The target is G5P, a DNA-binding protein from Pseudomonas phage Pf3.

Target sequence: MNIQITFTDSVRQGTSAKGNPYTFQEGFLHLEDKPFPLQCQFFVESVIPAGSYQVPYRINVNNGRPELAFDFKAMKRA

The starting binder is a nanobody: EVQLVESGGGLVQPGGSLRLSCAASGGISSGDMMGWFRQAPGKEREFVAAIIVVNGLTAYADSVKGRFTISADNSKNTAYLQMNSLKPEDTAVYYCAKEDSSGRIDWGQGTLVTVSS

Structure prediction before any mutation:
């Protein structure tokens, strides 16, 4: 399953309590039934060049709750 | 309750520029997102640009990125779309839209942009 994500140049980086670096990047999640995209922050391994991508995802269930798991390694420019 | 009125469309040569305006009679609130969409003949309406009013964060369709700039002026209750380096493929009716914090969307009537020699 693929979903369109538009990444921006807005990035927030930091260090976790255990000293591990992390990166959150602002983006927009596009849904087929909504004209406007949803603003989201995405946890990424490295900064993604700003633009629109088709991103593979899976629906996981974690502690009885559905979650989206994005595969940014397999994404393609939209 | 809320009316959006687009203006600034017209006929322009390829490579030219136009600035579209969208006046929001009900005002623009910090919880709003303003957007521009377009529909060419025989095609579905497509997303062009959006701006989150409270923080100014913008999103653009790849086809217009680098050429179009969305902005909002809350003191004038107006959103803008600056269109540069226009191409014949940009020919469409352009619609302004506003999404409030509850997810309600209000649409303008549209303004025609024609890019042709």
């Amino acid at each position: 399953m693929n979903i369109q994500i538009t990444f921006t140049d807005s990035v927030r980086q930091g260090t976790s309590a255990k000293g591990n670096p992390y990166t959150f990047q602002e983006g927009f999640l596009h849904l087929e039934d909504k004209p406007f995209p949803l603003q989201c922050q995405f946890f990424v391994e490295s900064v993604i060049p700003a633009g629109s991508y088709q991103v593979p995802y899976r629906i996981n269930v974690n502690n009885g709750r559905p979650e989206l798991a994005f595969d940014f390694k397999a994404m393609k420019r939209a | 309750e809320v009316q959006l009125v687009e203006s600034g469309g017209g006929l322009v040569q390829p490579g030219g520029s136009l600035r579209l305006s969208c006046a929001a009679s009900g005002g623009i609130s910090s919880g709003d997102m303003m957007g521009w969409f377009r529909q060419a003949p025989g095609k579905e309406r497509e997303f062009v640009a959006a701006i989150i009013v409270v923080n100014g964060l913008t999103a653009y369709a790849d086809s217009v990125k680098g050429r179009f700039t969305i902005s909002a002026d809350n003191s004038k209750n107006t959103a803008y779309l600056q269109m540069n380096s226009l191409k014949p493929e940009d020919t469409a009716v352009y619609y302004c839209a506003k999404e409030d914090s509850s997810g309600r969307i209000d649409w303008g009537q549209g303004t025609l942009v024609t890019v042709s020699s």

The site spans strands carrying the target's Phe28, His30 and Gln39 and loops carrying its Thr8, Pro35, Phe36 and Pro37. Nanobody numbering is sequential along the chain.

All structures and outcomes here are computed, and none has been checked by experiment. Each variant edits the nanobody and is compared with the parent sequence, the best design so far.

## Positions 35, 99 and 105

What happens with phenylalanine in place of Gly35, proline in place of Glu99 and tyrosine in place of Ile105? The predicted effect is strongly negative, and no reliable pose emerges. In the parent, Gly35 in CDR1 grazes the target's Phe36, while both CDR3 residues rest against it. New rings may crowd this spot, and proline may distort the loop.

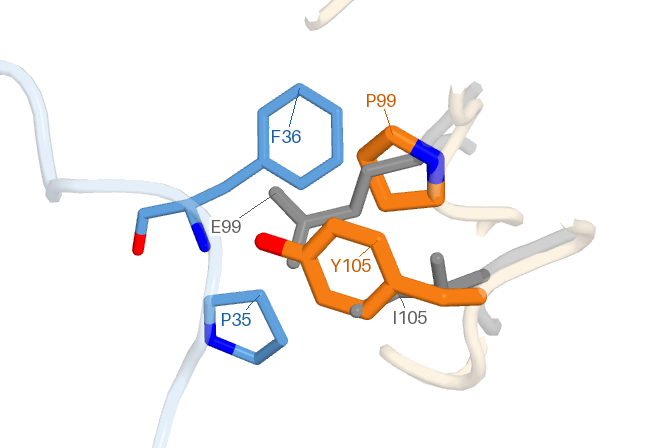
Tyr105 and Pro99 are overlaid on the parent's pose by the target's Pro35 and Phe36, with old side chains gray, new ones orange and target residues blue. Throughout, dashed lines are the polar contacts of just the one model drawn; some don't hold up in repeat predictions, and the text doesn't count them.

## Positions 50 and 58

How does CDR2 take valine in place of Ala50 and lysine in place of Thr58? The pair is predicted to improve binding and is carried forward. Ala50 touched the target's Phe36, and valine also reaches its Phe28, plausibly filling nonpolar space between the rings. Lys58 stays peripheral, like the threonine, while the binder's Leu57 gains contact with the target's Glu26. Neither edit is tested alone.

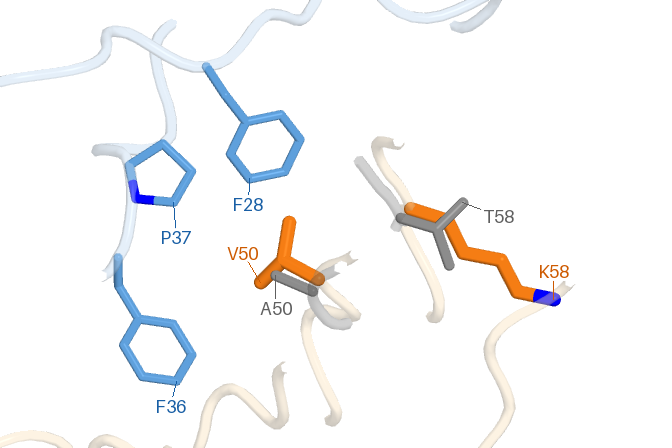
Val50 and Lys58 are shown with the target's Phe28, Phe36 and Pro37.

## Positions 35, 57 and 59

What about leucine in place of Gly35, phenylalanine in place of Leu57 and valine in place of Ala59? Together they are predicted to impair binding severely, leaving the pose uncertain. In the parent's CDR2, Leu57 and Ala59 both lie against the target's Phe28. All three edits add bulk, perhaps more than the interface can hold.

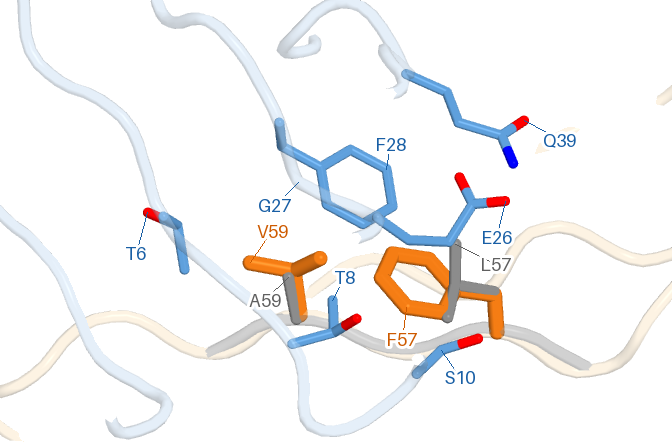
Phe57 and Val59 are overlaid on the parent's pose near the target's Thr8, Glu26, Phe28 and Gln39.

## Positions 35 and 99

How does leucine in place of Gly35 fare with arginine in place of Glu99? The predicted effect is strongly negative, with no dependable pose. Both original residues border the target's Phe36, where extra bulk or a reversed charge could be disruptive.

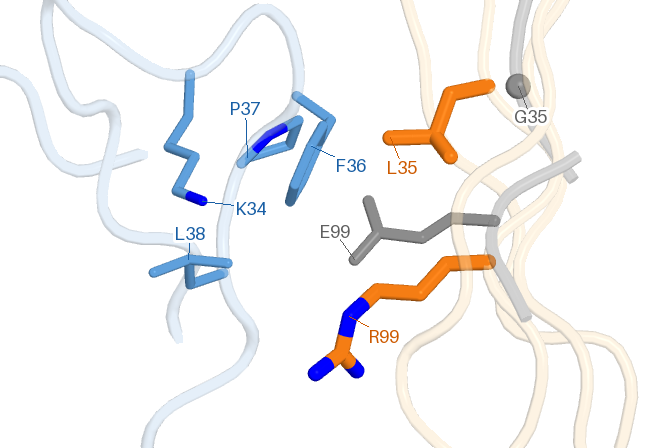
Arg99 and Leu35 appear with the target's Lys34, Phe36 and Pro37.

## Positions 33 and 55

What follows from phenylalanine in place of Met33 and aspartate in place of Asn55? This variant is predicted to impair binding greatly, and its placement is unresolved. Met33 in CDR1 leaned on the target's Phe36, and Asn55 in CDR2 brushed its Gln39. Those contacts do not explain the loss.

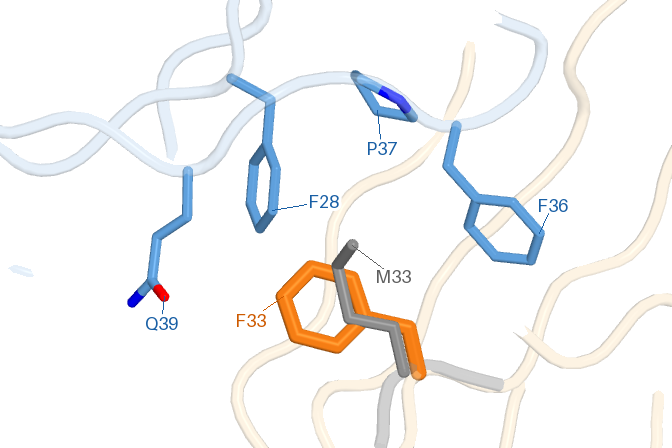
Phe33 is shown with the target's Phe28, Phe36 and Gln39.

## Positions 35 and 58

What does glutamate in place of Gly35 do alongside leucine in place of Lys58? The predicted effect is strongly negative, without a credible pose. Lys58 hardly met the target, so the likelier problem is a bulky, charged group near the target's nonpolar Phe36.

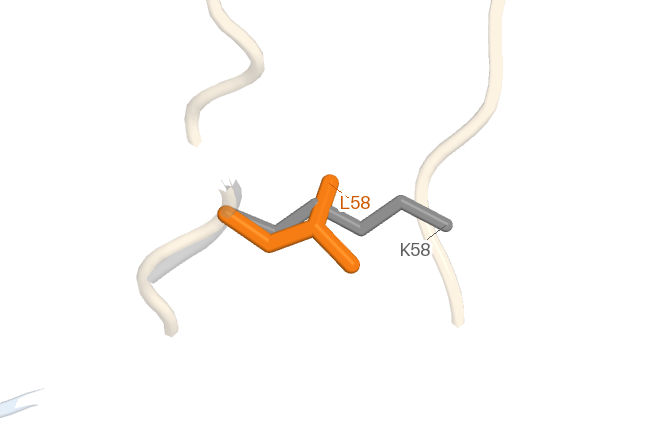
Leu58 is overlaid on the parent's pose, with no target residue close enough to draw.

## Positions 35 and 105

How do proline in place of Gly35 and leucine in place of Ile105 perform? They are predicted to impair binding sharply, and the pose becomes uncertain. Ile105 lay against the target's Pro35 and Phe36. Leucine keeps that hydrophobic character, whereas proline at 35 restricts the backbone and may be more disruptive.

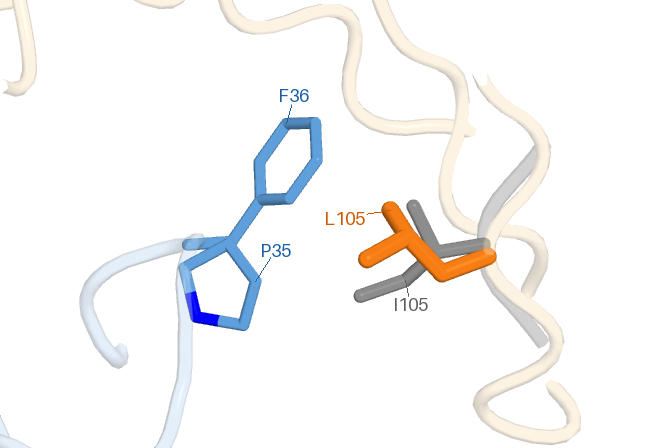
Leu105 is overlaid on the parent's pose beside the target's Pro35 and Phe36.

## Positions 33, 52 and 105

What comes of phenylalanine in place of Met33, asparagine in place of Ile52 and valine in place of Ile105? The predicted effect is positive, and this variant becomes the parent sequence.

Phe33 keeps methionine's contact with the target's Phe36 and adds its Phe28 and Gln39. In CDR2, Asn52 trades isoleucine's packing against those last two residues for a hydrogen bond to Gln39. Val105 retains the target's Pro35 and Phe36, and the binder's Glu99 gains a salt bridge to the target's Lys34. The smaller residue at 52 may make room for the ring at 33, though no edit is isolated.

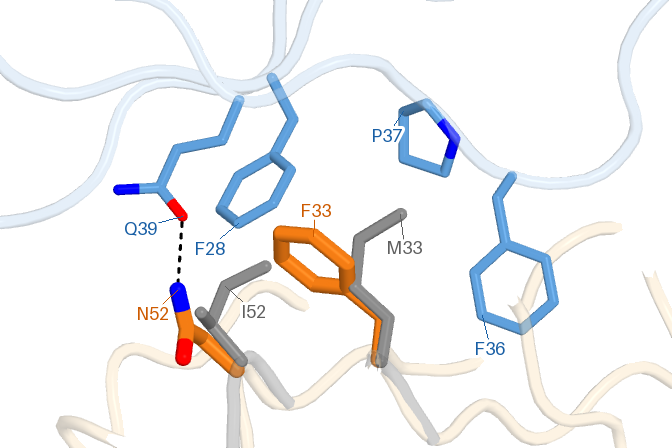
Phe33 and Asn52 appear with the target's Phe28, Phe36 and Gln39.

## Positions 55 and 97

What happens with aspartate in place of Asn55 and phenylalanine in place of Ala97? Binding is predicted to be heavily impaired, with no reliable pose. Asn55 only skimmed the target's Gln39, but Ala97 in CDR3 already touched its Phe36, so a large ring there may not fit.

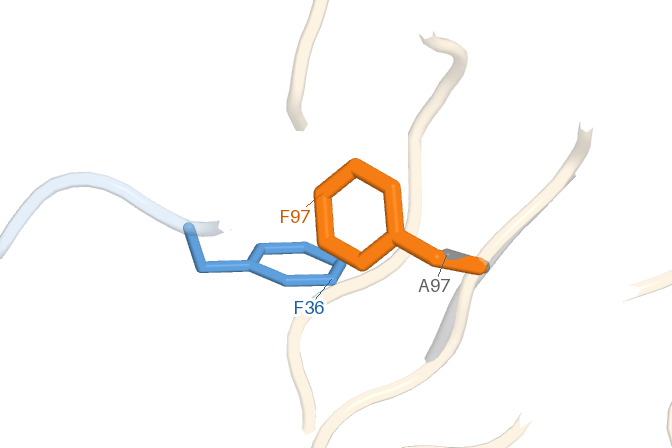
Phe97 is overlaid on the parent's pose next to the target's Phe36.

## Positions 35 and 59

How does proline in place of Gly35 combine with threonine in place of Ala59? The predicted effect is strongly negative, and the pose is unresolved. Ala59 sat against the target's Thr6 and Phe28, where a branched side chain might clash. Proline at 35 is equally suspect.

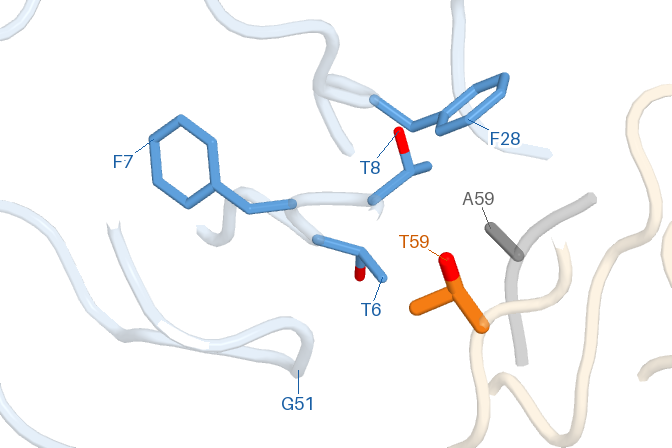
Thr59 is shown with the target's Thr6, Thr8 and Phe28.

## Positions 55 and 57

What results from aspartate in place of Asn55 and isoleucine in place of Leu57? These edits are predicted to improve binding, and both are kept. Asp55 turns a glancing contact with the target's Gln39 into a hydrogen bond, a natural pairing of carboxylate and amide. Ile57 gives up that glutamine, keeps the target's Thr8, Glu26 and Phe28, and adds its Ser10.

Phe33 and Asp55 now coexist despite their earlier poor showing together, so their surroundings seem to matter.

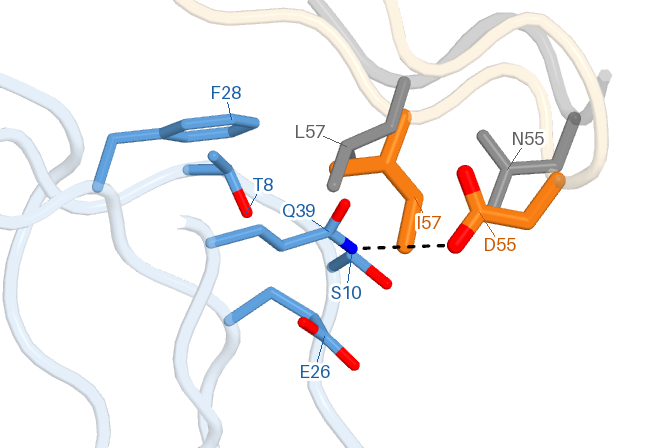
Ile57 and Asp55 appear with the target's Thr8, Ser10, Glu26, Phe28 and Gln39.

## Positions 57 and 97

What about alanine in place of Ile57 and arginine in place of Ala97? The predicted effect is strongly negative, with no trustworthy pose. Alanine probably cannot cover the patch from the target's Thr8 to its Phe28, and arginine brings bulk and charge where a methyl group met its Phe36.

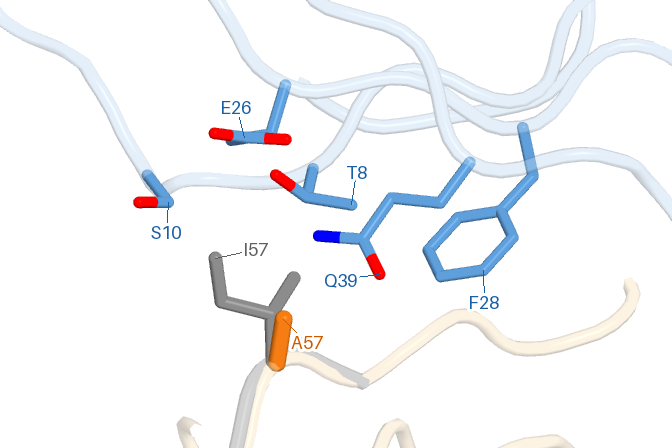
Ala57 is overlaid on the parent's pose near the target's Thr8, Ser10, Glu26 and Phe28.

## Positions 59 and 99

How do valine in place of Ala59 and arginine in place of Glu99 fare? They are predicted to impair binding severely, leaving the placement in doubt. The original residues touched the target's Phe28 and Phe36, respectively. Valine may crowd the first ring, while arginine could be repelled by the target's Lys34.

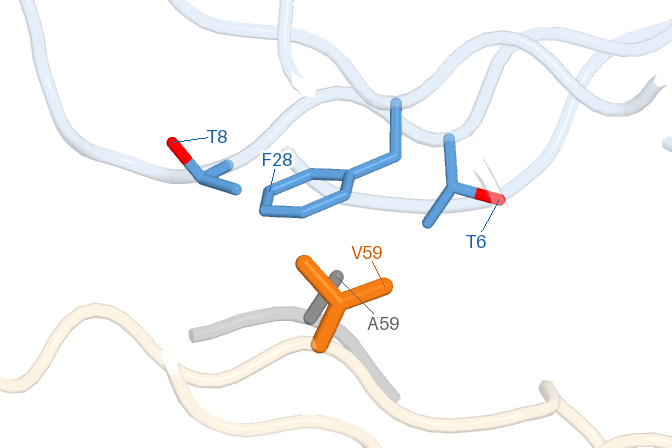
Val59 is shown with the target's Thr6, Thr8 and Phe28.

## Positions 55 and 57 again

What changes with glutamate in place of Asp55 and valine in place of Ile57? The predicted effect is negative. Glu55 still hydrogen-bonds to the target's Gln39, but the longer side chain brings its charge near the target's Glu26, probably causing repulsion. Val57 touches the target's Phe28 and Gln39 but loses its Thr8, Ser10 and Glu26.

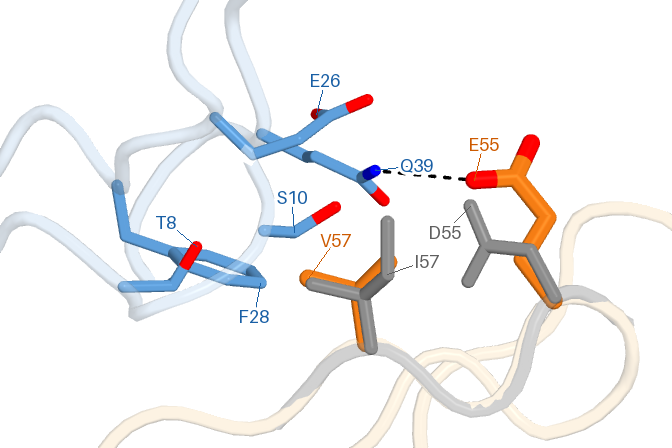
Val57 and Glu55 appear with the target's Glu26, Phe28 and Gln39.

## Positions 57 and 97 again

What does valine in place of Ile57 do with serine in place of Ala97? The pair is predicted to impair binding greatly. Val57 again loses the target's Thr8 and Ser10, while touching its Glu26, Phe28 and Gln39. Ser97 still meets the target's Phe36, but a hydroxyl may suit that ring less than alanine's methyl does.

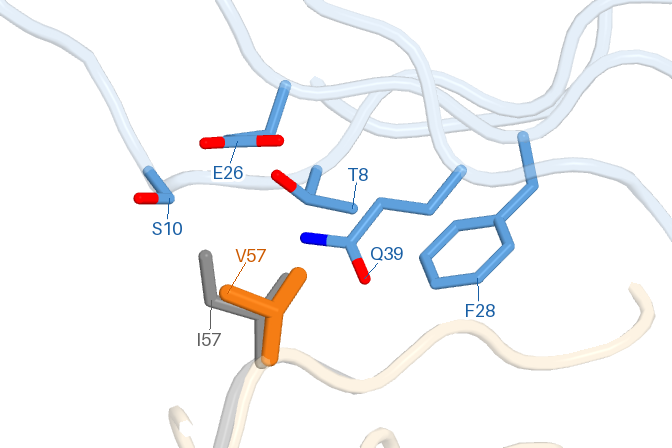
Val57 is shown with the target's Thr8, Ser10, Glu26 and Phe28.

## Positions 35, 50 and 57

What follows from valine in place of Gly35, isoleucine in place of Val50 and leucine in place of Ile57? The predicted effect is strongly negative, and no dependable pose remains. Leu57 was tolerated in earlier parents, so suspicion falls on added bulk at 35 and 50, both near the target's Phe36.

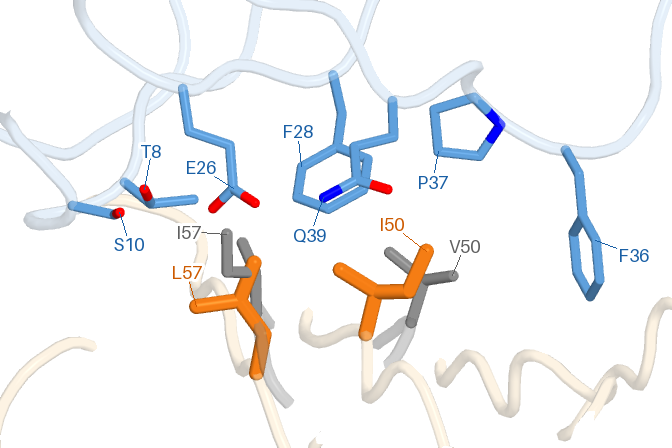
Leu57 and Ile50 appear with the target's Thr8, Glu26, Phe28 and Phe36.

## Positions 35 and 57

How does serine in place of Gly35 pair with valine in place of Ile57? This variant is predicted to impair binding sharply, with an uncertain pose. Other Val57 variants still settled against the target's Phe28, which suggests that even a small side chain at 35 is unwelcome.

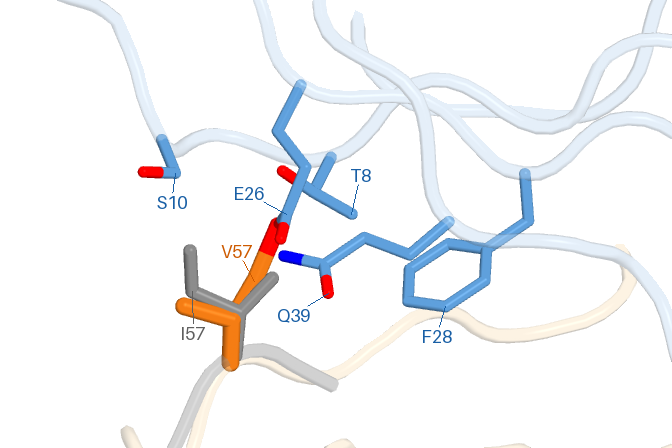
Val57 is drawn beside the target's Thr8, Ser10, Glu26 and Phe28.

## Positions 58 and 99

What happens with leucine in place of Lys58 and tryptophan in place of Glu99? The predicted effect is strongly negative, without a reliable pose. Lys58 was marginal to the interface, whereas Glu99 touched the target's Phe36. Tryptophan may be too large there, though Leu58 cannot be cleared.

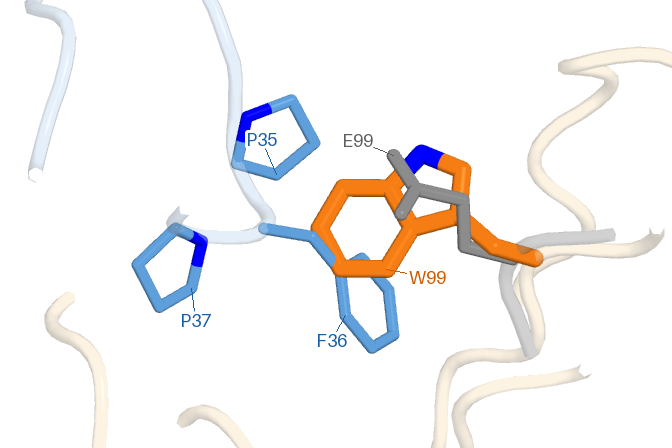
Trp99 is overlaid on the parent's pose by the target's Pro35, Phe36 and Pro37.

## What this target wants

The best design carries Phe33, Val50, Asn52, Asp55, Ile57, Lys58 and Val105. It is predicted to bind far better than the start, with a confidently modelled interface.

Final sequence: EVQLVESGGGLVQPGGSLRLSCAASGGISSGDFMGWFRQAPGKEREFVAVINVVDGIKAYADSVKGRFTISADNSKNTAYLQMNSLKPEDTAVYYCAKEDSSGRVDWGQGTLVTVSS

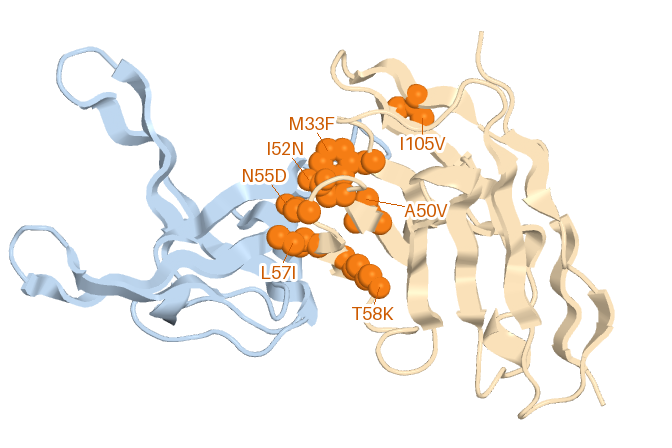
The final complex shows the target in pale blue and the binder in pale orange, with side chains that differ from the start as orange spheres.

The predictions favor close nonpolar packing around the target's Phe28 and Phe36. The binder's aromatic Phe33 and compact Val50 touch both rings, its small Ala59 and Ala97 each meet one, and its Val105 and Glu99 adjoin Phe36. In CDR2, Ile57 covers the target's Thr8, Ser10, Glu26 and Phe28, while short polar residues at 52 and 55 hydrogen-bond to the target's Gln39.

The unedited framework contributes too. Its Phe37, Phe47 and Trp107 together cover the target's His30 and Pro35 to Pro37, and its Asp62 and Lys65 form salt bridges with the target's Arg77 and Asp9, respectively.

Although edits always came in groups, the predictions argue against replacing the binder's Gly35 or Glu99, enlarging its Ala59 or Ala97, shortening its Ile57, or extending a negative charge toward the target's Glu26.